Target, heat shock protein 67B2 from Lepeophtheirus salmonis: MSMGKQLVTRRIINFFLPDRVRSFASSVVLNPTIDYEEFEKYRKEHSKSVVIVDVRDPDELISPGAISGTVNVPLGEIANAFGELNVNEFSAKYGVEKPNATDPLVFFCLKGIRSQSAMDTVKALGFSNTANYVGSYLDWAEKNKS

Starting antibody Fv, numbered sequentially along each chain: VH: DVQLQESGPSLVKPSQTLSLTCSVTGDSISNRSWSWIRKFPGNRLEYMGYVSSGGVIRYNPSLKSRISITRDTSKNQYYLDLNSVTTEDTATYYCANLLLDYWGQGTLVTVSA VL: DIVLTQSPATLSVTPGNSVSLSCRASQSVFNLLHWYQQKSHESPRLLIKAGSQRMSGIPSRFSGSGSGTDFTLSINSVETEDFGMYFCQQNINAKYTFGGGTKLEIK

Here is the predicted structure of the unmutated complex.
């Protein structure tokens, strides 16, 4: 999956920068429900500070398609990824650094229903700064017809 | 390989606190999330709660006033305390990881006068 | 609360025959349904995760199917070692519930 390589490269660059007070304080506090404009803002302008998780199955990234700047963690893997994998295992499997409990996490799927379940799961595991892009892939694709 | 083993008393009197230990080998307990489950006579399973790798605790609402789950990373152990037990708490108690793919062998605890 | 209803409660079978065990969820659990086997005096063993993913070391005669609310565990050509209890379990939103179980016994 080419997206994982892109995210790993950006994560390596970001990891090189010291995680000072800005990192510790978290620069973005998410509304629990976000729309297309907010999603695109986070995807384009905050890629190193906001982790955007696509909880669809891998075949959905081929058809109907993927959104760049996102990491695929299928819904069935969410509890394992966020609740069981340590930082090294997470990075090895998903190609990005495992988020801390207060790091901003945006979830989406095809229609926003699976991603709500993913969001509720990670909240139950202690992740407090989470959002669901309710319109999800269908809304994004409609607004990105070209 | 991750291995779990329960230990504690096999007999507890009503109104007392049931206290169990899960000893974990093959991984540091701070690297994973850990659960307690019990199986009643008649083969009914009940999920009791977990402690996440980050130390966040969540209990089954039916038990929340009586249950405590804690851990000691220096001993690589986590614990179950269940307060004010009755004969209805007689069960086989299991420790397991969050995903329930690693289980201890189980320990039968009988609550009887 | 998500309730998992397993049927039948007891299933008597002659070794060599095939069986199917049912688990129905009171609302959609997507594919977050898992199957466990528990033999007498043993701990539960995970057979199938996420509806259909057979765990390493589990014989190919075990298979899982379904999604949403209706799930099936199939055992082709039951062997004597297969007798015991079978439980389904779901974990949507990190809230864990179990089905009541199906006892597979020799006919």
């Amino acid at each position: 999956m080419s997206m994982g390589k892109q995210l790993v490269t950006r994560r390596i660059i970001n990891f090189f920068l010291p995680d000072r007070v800005r990192s510790f304080a978290s620069s973005v506090v998410l509304n629990p429900t976000i729309d297309y404009e907010e999603f695109e803002k986070y995807r384009k302008e905050h890629s190193k500070s906001v982790v955007i998780v696509d909880v669809r199955d891998p075949d959905e990234l081929i058809s109907p398609g993927a959104i760049s700047g996102t990491v695929n963690v299928p819904l069935g893997e969410i509890a394992n990824a966020f609740g069981e994998l340590n930082v090294n295992e997470f990075s090895a499997k998903y190609g990005v650094e495992k988020p801390n409990a207060t790091d901003p996490l945006v979830f989406f799927c095809l229609k926003g229903i699976r991603s709500q379940s993913a969001m509720d799961t990670v909240k139950a595991l202690g992740f407090s700064n989470t959002a669901n892009y309710v319109g999800s892939y269908l809304d994004w694709a409609e607004k990105n017809k070209s | 390989d991750v291995q779990l083993q329960e230990s504690g008393p096999s007999l507890v009197k009503p109104s007392q606190t049931l206290s169990l230990t899960c000893s974990v080998t093959g991984d540091s307990i701070s690297n994973r999330s850990w659960s307690w489950i019990r199986k009643f006579p008649g083969n009914r399973l009940e999920y009791m709660g977990y402690v996440s790798s980050g130390g966040v605790i969540r209990y089954n609402p039916s038990l929340k006033s009586r249950i405590s789950i804690t851990r000691d990373t220096s001993k690589n152990q986590y614990y179950l305390d269940l307060n004010s037990v009755t004969t209805e708490d007689t069960a086989t108690y299991y420790c397991a990881n969050l995903l329930l793919d690693y289980w201890g062998q189980g320990t039968l605890v009988t609550v009887s006068a | 609360d998500i309730v998992l209803t397993q049927s039948p409660a007891t299933l008597s079978v002659t070794p060599g025959n095939s069986v199917s065990l049912s688990c129905r969820a009171s609302q959609s659990v997507f594919n977050l349904l898992h199957w466990y086997q528990q033999k007498s005096h043993e701990s539960p063993r995970l057979l199938i995760k996420a509806g259909s993913q057979r765990m390493s070391g589990i014989p190919s005669r075990f298979s899982g199917s379904g999604s949403g609310t209706d799930f099936t565990l199939s055992i082709n050509s039951v062997e004597t070692e297969d007798f015991g209890m079978y439980f389904c379990q779901q974990n949507i939103n990190a809230k864990y519930t179990f089905g009541g179980g199906t006892k597979l016994e020799i006919k």

The site is mostly helical. The heavy chain meets the target around A79 to E84 and A124 to G126, while the light chain covers L75, G76 and I113 to T121. All structures and binding effects are computed, not measured, and may be mistaken.

Q: Heavy-chain S33 hydrogen-bonds to the target's G83 backbone, and heavy-chain L99 rests on A79, N80 and E84. What's the likely effect of S to I at position 33 with L to P at position 99?

A: Likely a large loss in binding, with no reliable pose. Isoleucine lacks serine's hydroxyl and proline constrains the loop, so either could be responsible.

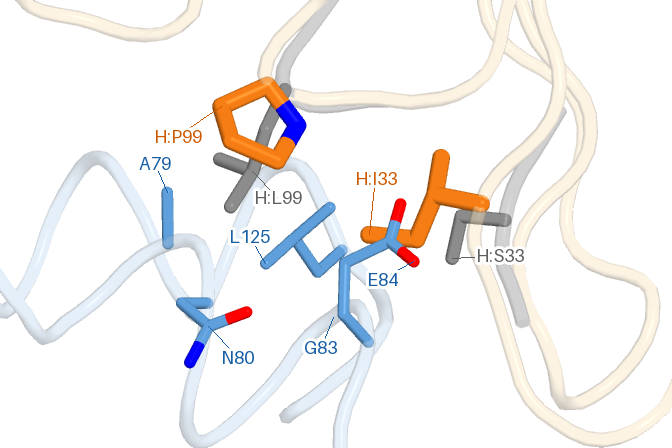
Heavy-chain I33 and P99 overlaid near target G83 and E84, with old side chains gray, new ones orange and target residues blue. Only one of the repeated predictions is pictured each time, with dashes for its possible hydrogen bonds; the discussion ignores those that don't recur across predictions.

Q: Light-chain N93 hydrogen-bonds to target S117 and T121 and touches D120. With N to K at position 93, plus heavy-chain S to K at position 33 beside target G83, would binding get stronger?

A: No, it is predicted to weaken sharply, and the pose becomes uncertain. Long, charged lysines may not fit where short polar residues sit.

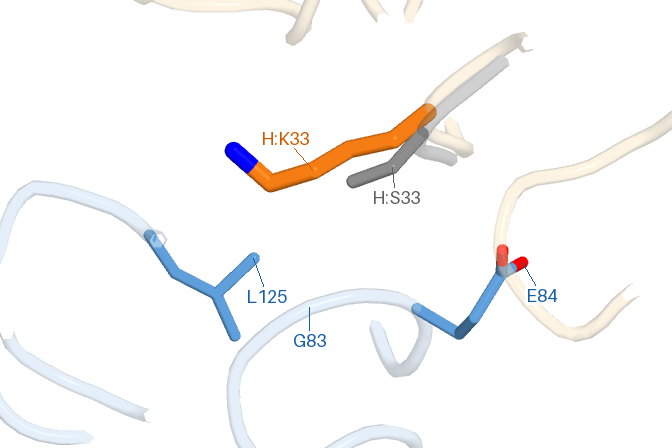
Heavy-chain S to K at position 33, overlaid near target G83, E84 and L125.

Q: Heavy-chain N97 grazes target E84, which L99 also contacts. How would heavy-chain N to E at position 97 and L to Y at position 99 change engagement?

A: Modelled engagement weakens greatly. The antibody adopts a different pose, with Y99 against target K123 and E97 making no lasting contact. Repulsion from E84 or tyrosine's bulk could explain it.

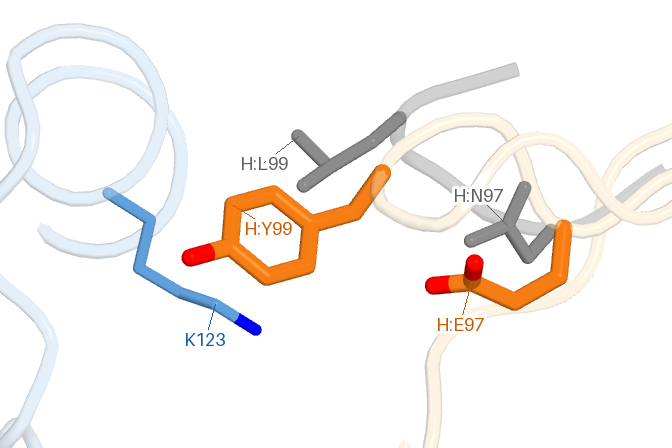
Heavy-chain E97 and Y99 with target K123, the old binder overlaid on the new pose.

Q: Heavy-chain Y50 hydrogen-bonds to the target's A124 backbone and leans on L125. Does Y to E at position 50, with heavy-chain N to I at position 97 near target E84, strengthen binding?

A: No, predicted binding is far weaker, with no dependable pose. Trading a ring for a charge beside leucine looks costly, though I97 may contribute.

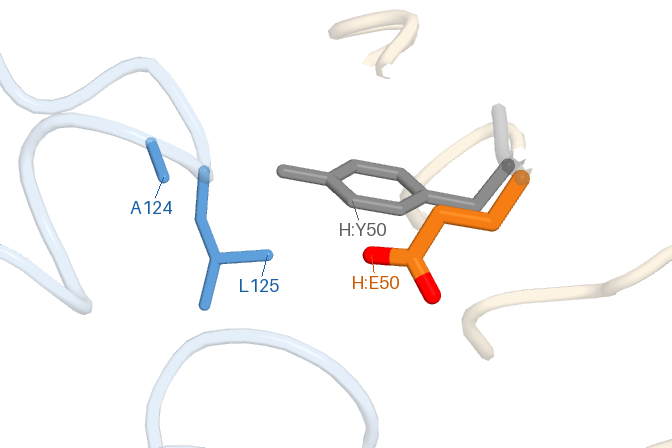
Heavy-chain Y to E at position 50, overlaid near target A124 and L125.

Q: Heavy-chain N31 touches target N86, and heavy-chain R58 touches A124. Do N to T at position 31 and R to Y at position 58 cost anything?

A: No, predicted binding holds, and the baseline stays. T31 only brushes E84 and N86, and Y58 has no consistent partner, so the original contacts seem dispensable.

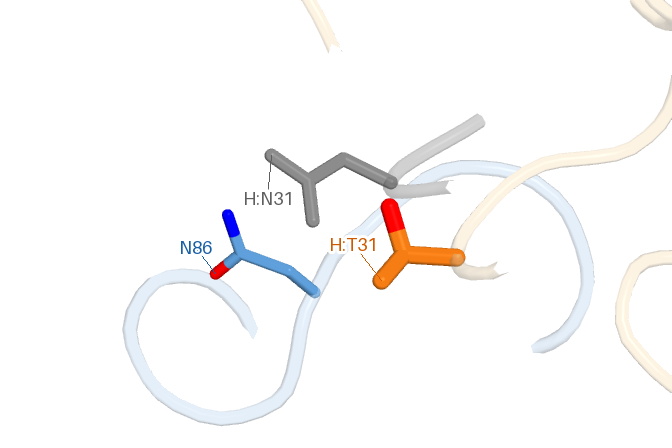
Heavy-chain N to T at position 31, with target N86.

Q: Heavy-chain S52 and N97 lightly touch target L125 and E84, respectively. Would S to T at position 52 and N to E at position 97 be an upgrade?

A: No, a steep predicted downgrade, with no trustworthy pose. Both variants carrying E97 fare badly, suggesting repulsion from E84, although threonine's extra methyl could also crowd L125.

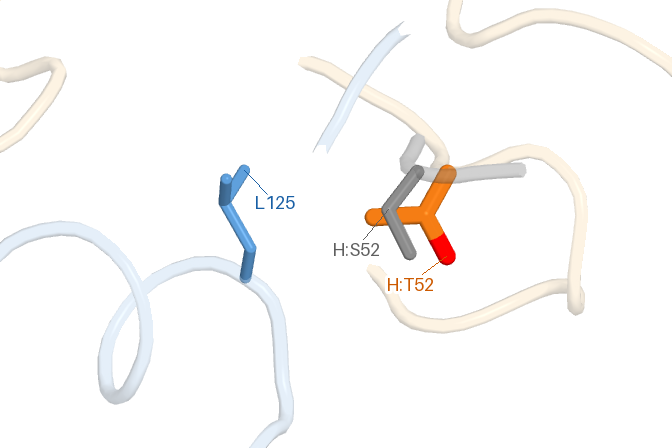
Heavy-chain S to T at position 52, overlaid near target L125.

Q: Heavy-chain L98 contacts target G83, E84 and L125, with a backbone hydrogen bond to E84. Light-chain L32 covers L75 and G76. What's the likely effect of L to H at position 98 and L to S at position 32?

A: Likely a large loss, and the pose is unresolved. Both mutations make hydrophobic contact residues polar, plausibly weakening the fit on both chains.

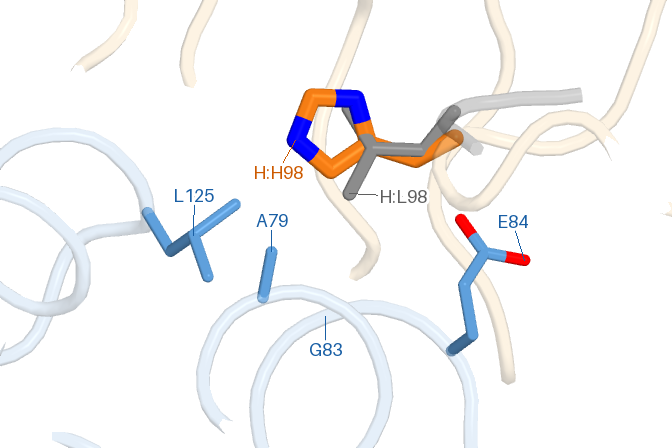
Heavy-chain L to H at position 98, with target A79, G83, E84 and L125.

Q: Heavy-chain G54 has no stable target contact, while light-chain N93 engages S117, D120 and T121. With G to L at position 54 and N to I at position 93, would binding get stronger?

A: Yes, it is predicted to, and this becomes the baseline. L54 reaches target A101, G126 and F127. I93 gives up the hydrogen bonds but still touches D120, and light-chain F30 picks up S117. Added hydrophobic burial may outweigh the lost bonds, though neither mutation is tested alone.

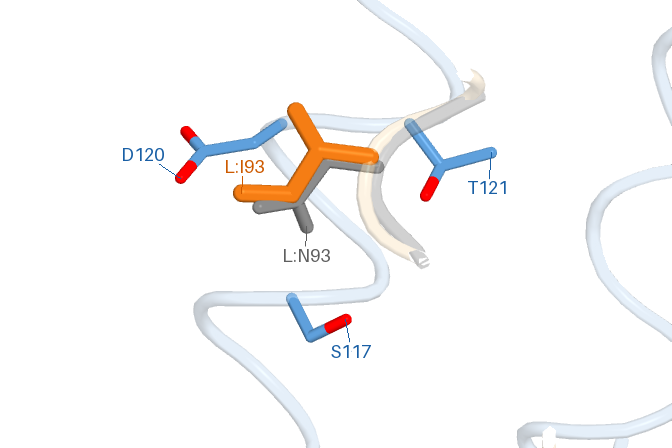
Light-chain N to I at position 93, with target S117, D120 and T121.

Q: Heavy-chain S53 skims target F82 and G83, and heavy-chain L99 lies on A79, N80 and E84. How would S to N at position 53 and L to T at position 99 change engagement?

A: Computed engagement strengthens, and both mutations join the baseline. N53 hydrogen-bonds to the F82 backbone and presses on G83. T99 keeps A79 and N80, while heavy-chain R32 now nestles against E84. The new bond or an easier fit at 99 could be the reason.

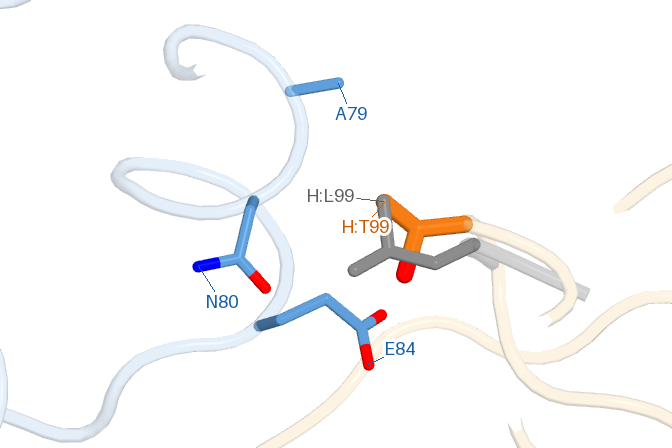
Heavy-chain L to T at position 99, with target A79, N80 and E84.

Q: With heavy-chain N53 bonded to target F82 and T99 against A79 and N80, do N to S at position 53 and T to V at position 99 strengthen binding?

A: No, predicted binding stays about the same, so the baseline stands. V99 adds E84, but the F82 bond disappears, as do heavy-chain S33's backbone bond to E84 and light-chain L32's contact with G76. The F82 bond thus seems optional, at least alongside valine.

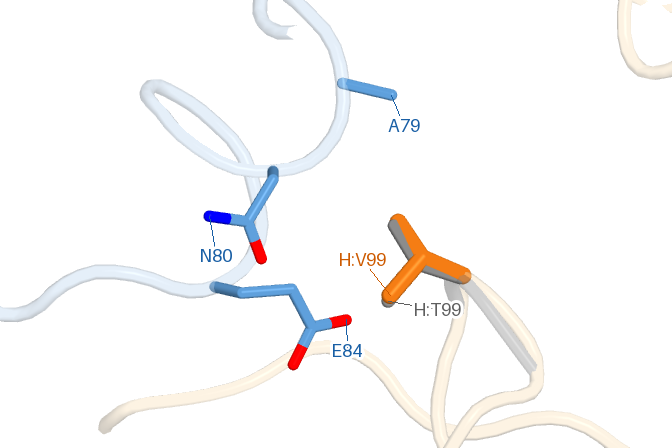
Heavy-chain T to V at position 99, with target A79, N80 and E84.

Q: Light-chain L32 sits on target L75 and G76, and light-chain I92 now just grazes S117. Do L to V at position 32 and I to N at position 92 cost anything?

A: No, modelled binding holds, and neither is kept. V32 retains both contacts, while N92 makes no steady one. Light-chain I93 trades D120 for T121 and L125, and F30 loses S117. A smaller hydrophobic residue apparently suffices at 32.

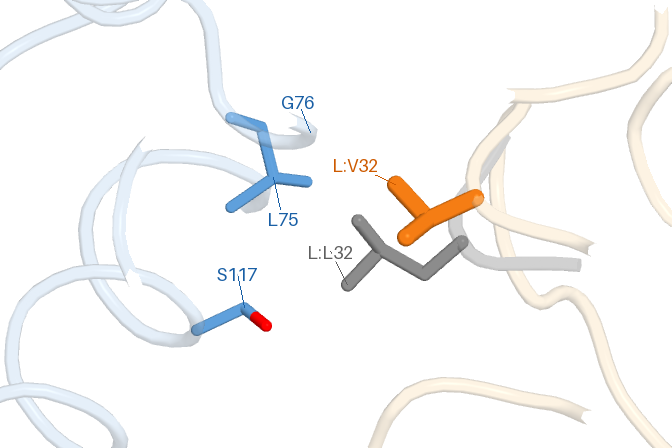
Light-chain L to V at position 32, with target L75, G76 and S117.

Q: Light-chain A94 makes only faint contact with target T121 and A124. Would A to L at position 94 be an upgrade?

A: Yes, a predicted upgrade, and it enters the baseline. L94 settles against T121 and L125, although light-chain L32 loses G76. Leucine probably fills hydrophobic space that alanine leaves open.

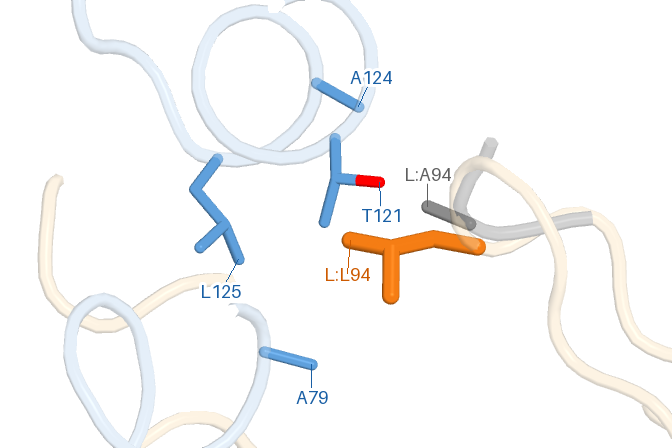
Light-chain A to L at position 94, with target A79, T121, A124 and L125.

Q: Heavy-chain T99 touches target A79 and N80. What's the likely effect of T to Q at position 99?

A: Likely no real change, so T99 stays. Q99 keeps N80 and trades A79 for E84, including a backbone hydrogen bond. Heavy-chain V56 gains G126, but R32 loses a salt bridge to target E89. These shifts may cancel.

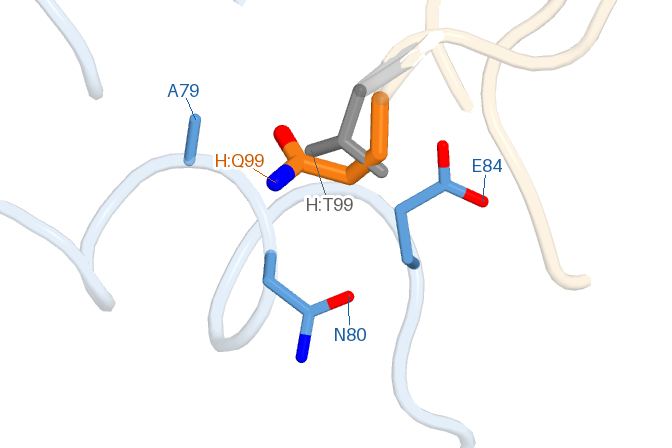
Heavy-chain T to Q at position 99, with target A79, N80 and E84.

Q: If heavy-chain T99, still on target A79 and N80, underwent T to V at position 99 alone, would binding get stronger?

A: No, it is expected to stay about the same, leaving the baseline intact. V99 keeps both contacts and adds E84. The two residues share a shape, and threonine's hydroxyl seems unnecessary.

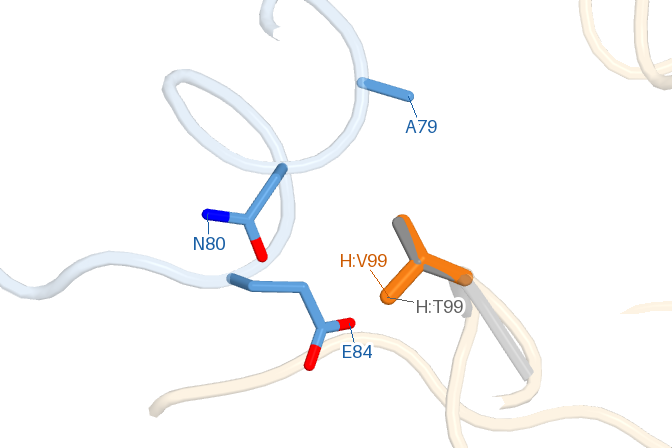
Heavy-chain T to V at position 99, with target A79, N80 and E84.

The best design carries heavy-chain N53, L54 and T99 with light-chain I93 and L94. It is predicted to bind far better than the start, with a confidently modelled interface: VH: DVQLQESGPSLVKPSQTLSLTCSVTGDSISNRSWSWIRKFPGNRLEYMGYVSNLGVIRYNPSLKSRISITRDTSKNQYYLDLNSVTTEDTATYYCANLTLDYWGQGTLVTVSA VL: DIVLTQSPATLSVTPGNSVSLSCRASQSVFNLLHWYQQKSHESPRLLIKAGSQRMSGIPSRFSGSGSGTDFTLSINSVETEDFGMYFCQQNIILKYTFGGGTKLEIK

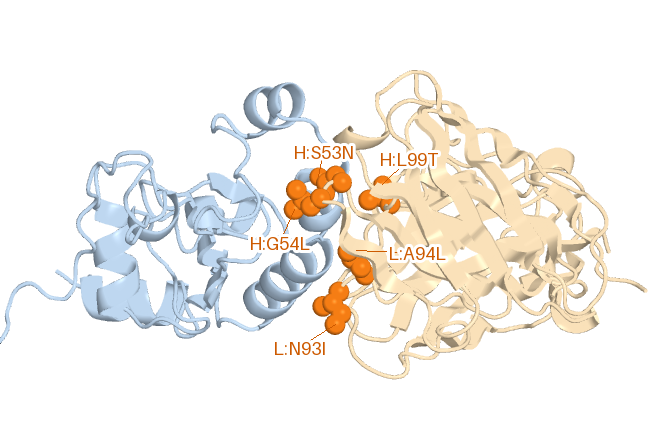
The final complex, with target pale blue, binder pale orange and mutated side chains as orange spheres.

The predictions favor hydrophobic coverage around target L125. Light-chain L94 is the one gain shown in isolation, and heavy-chain L54 extends coverage to A101 and F127. Hydrophobic heavy-chain L98 and light-chain F30, L32 and I93 carry much of the remaining contact. Polar heavy-chain S33, Y50, S52 and N53 bond to the target's backbone, and R32 pairs with E89. Heavy-chain position 99 accepts threonine, valine or glutamine.

The predictions disfavor, though only in paired mutations, glutamate at heavy-chain 50 or 97, larger residues at heavy-chain 33 or 52, proline or tyrosine at heavy-chain 99, lysine at light-chain 93, and polar replacements for heavy-chain L98 and light-chain L32.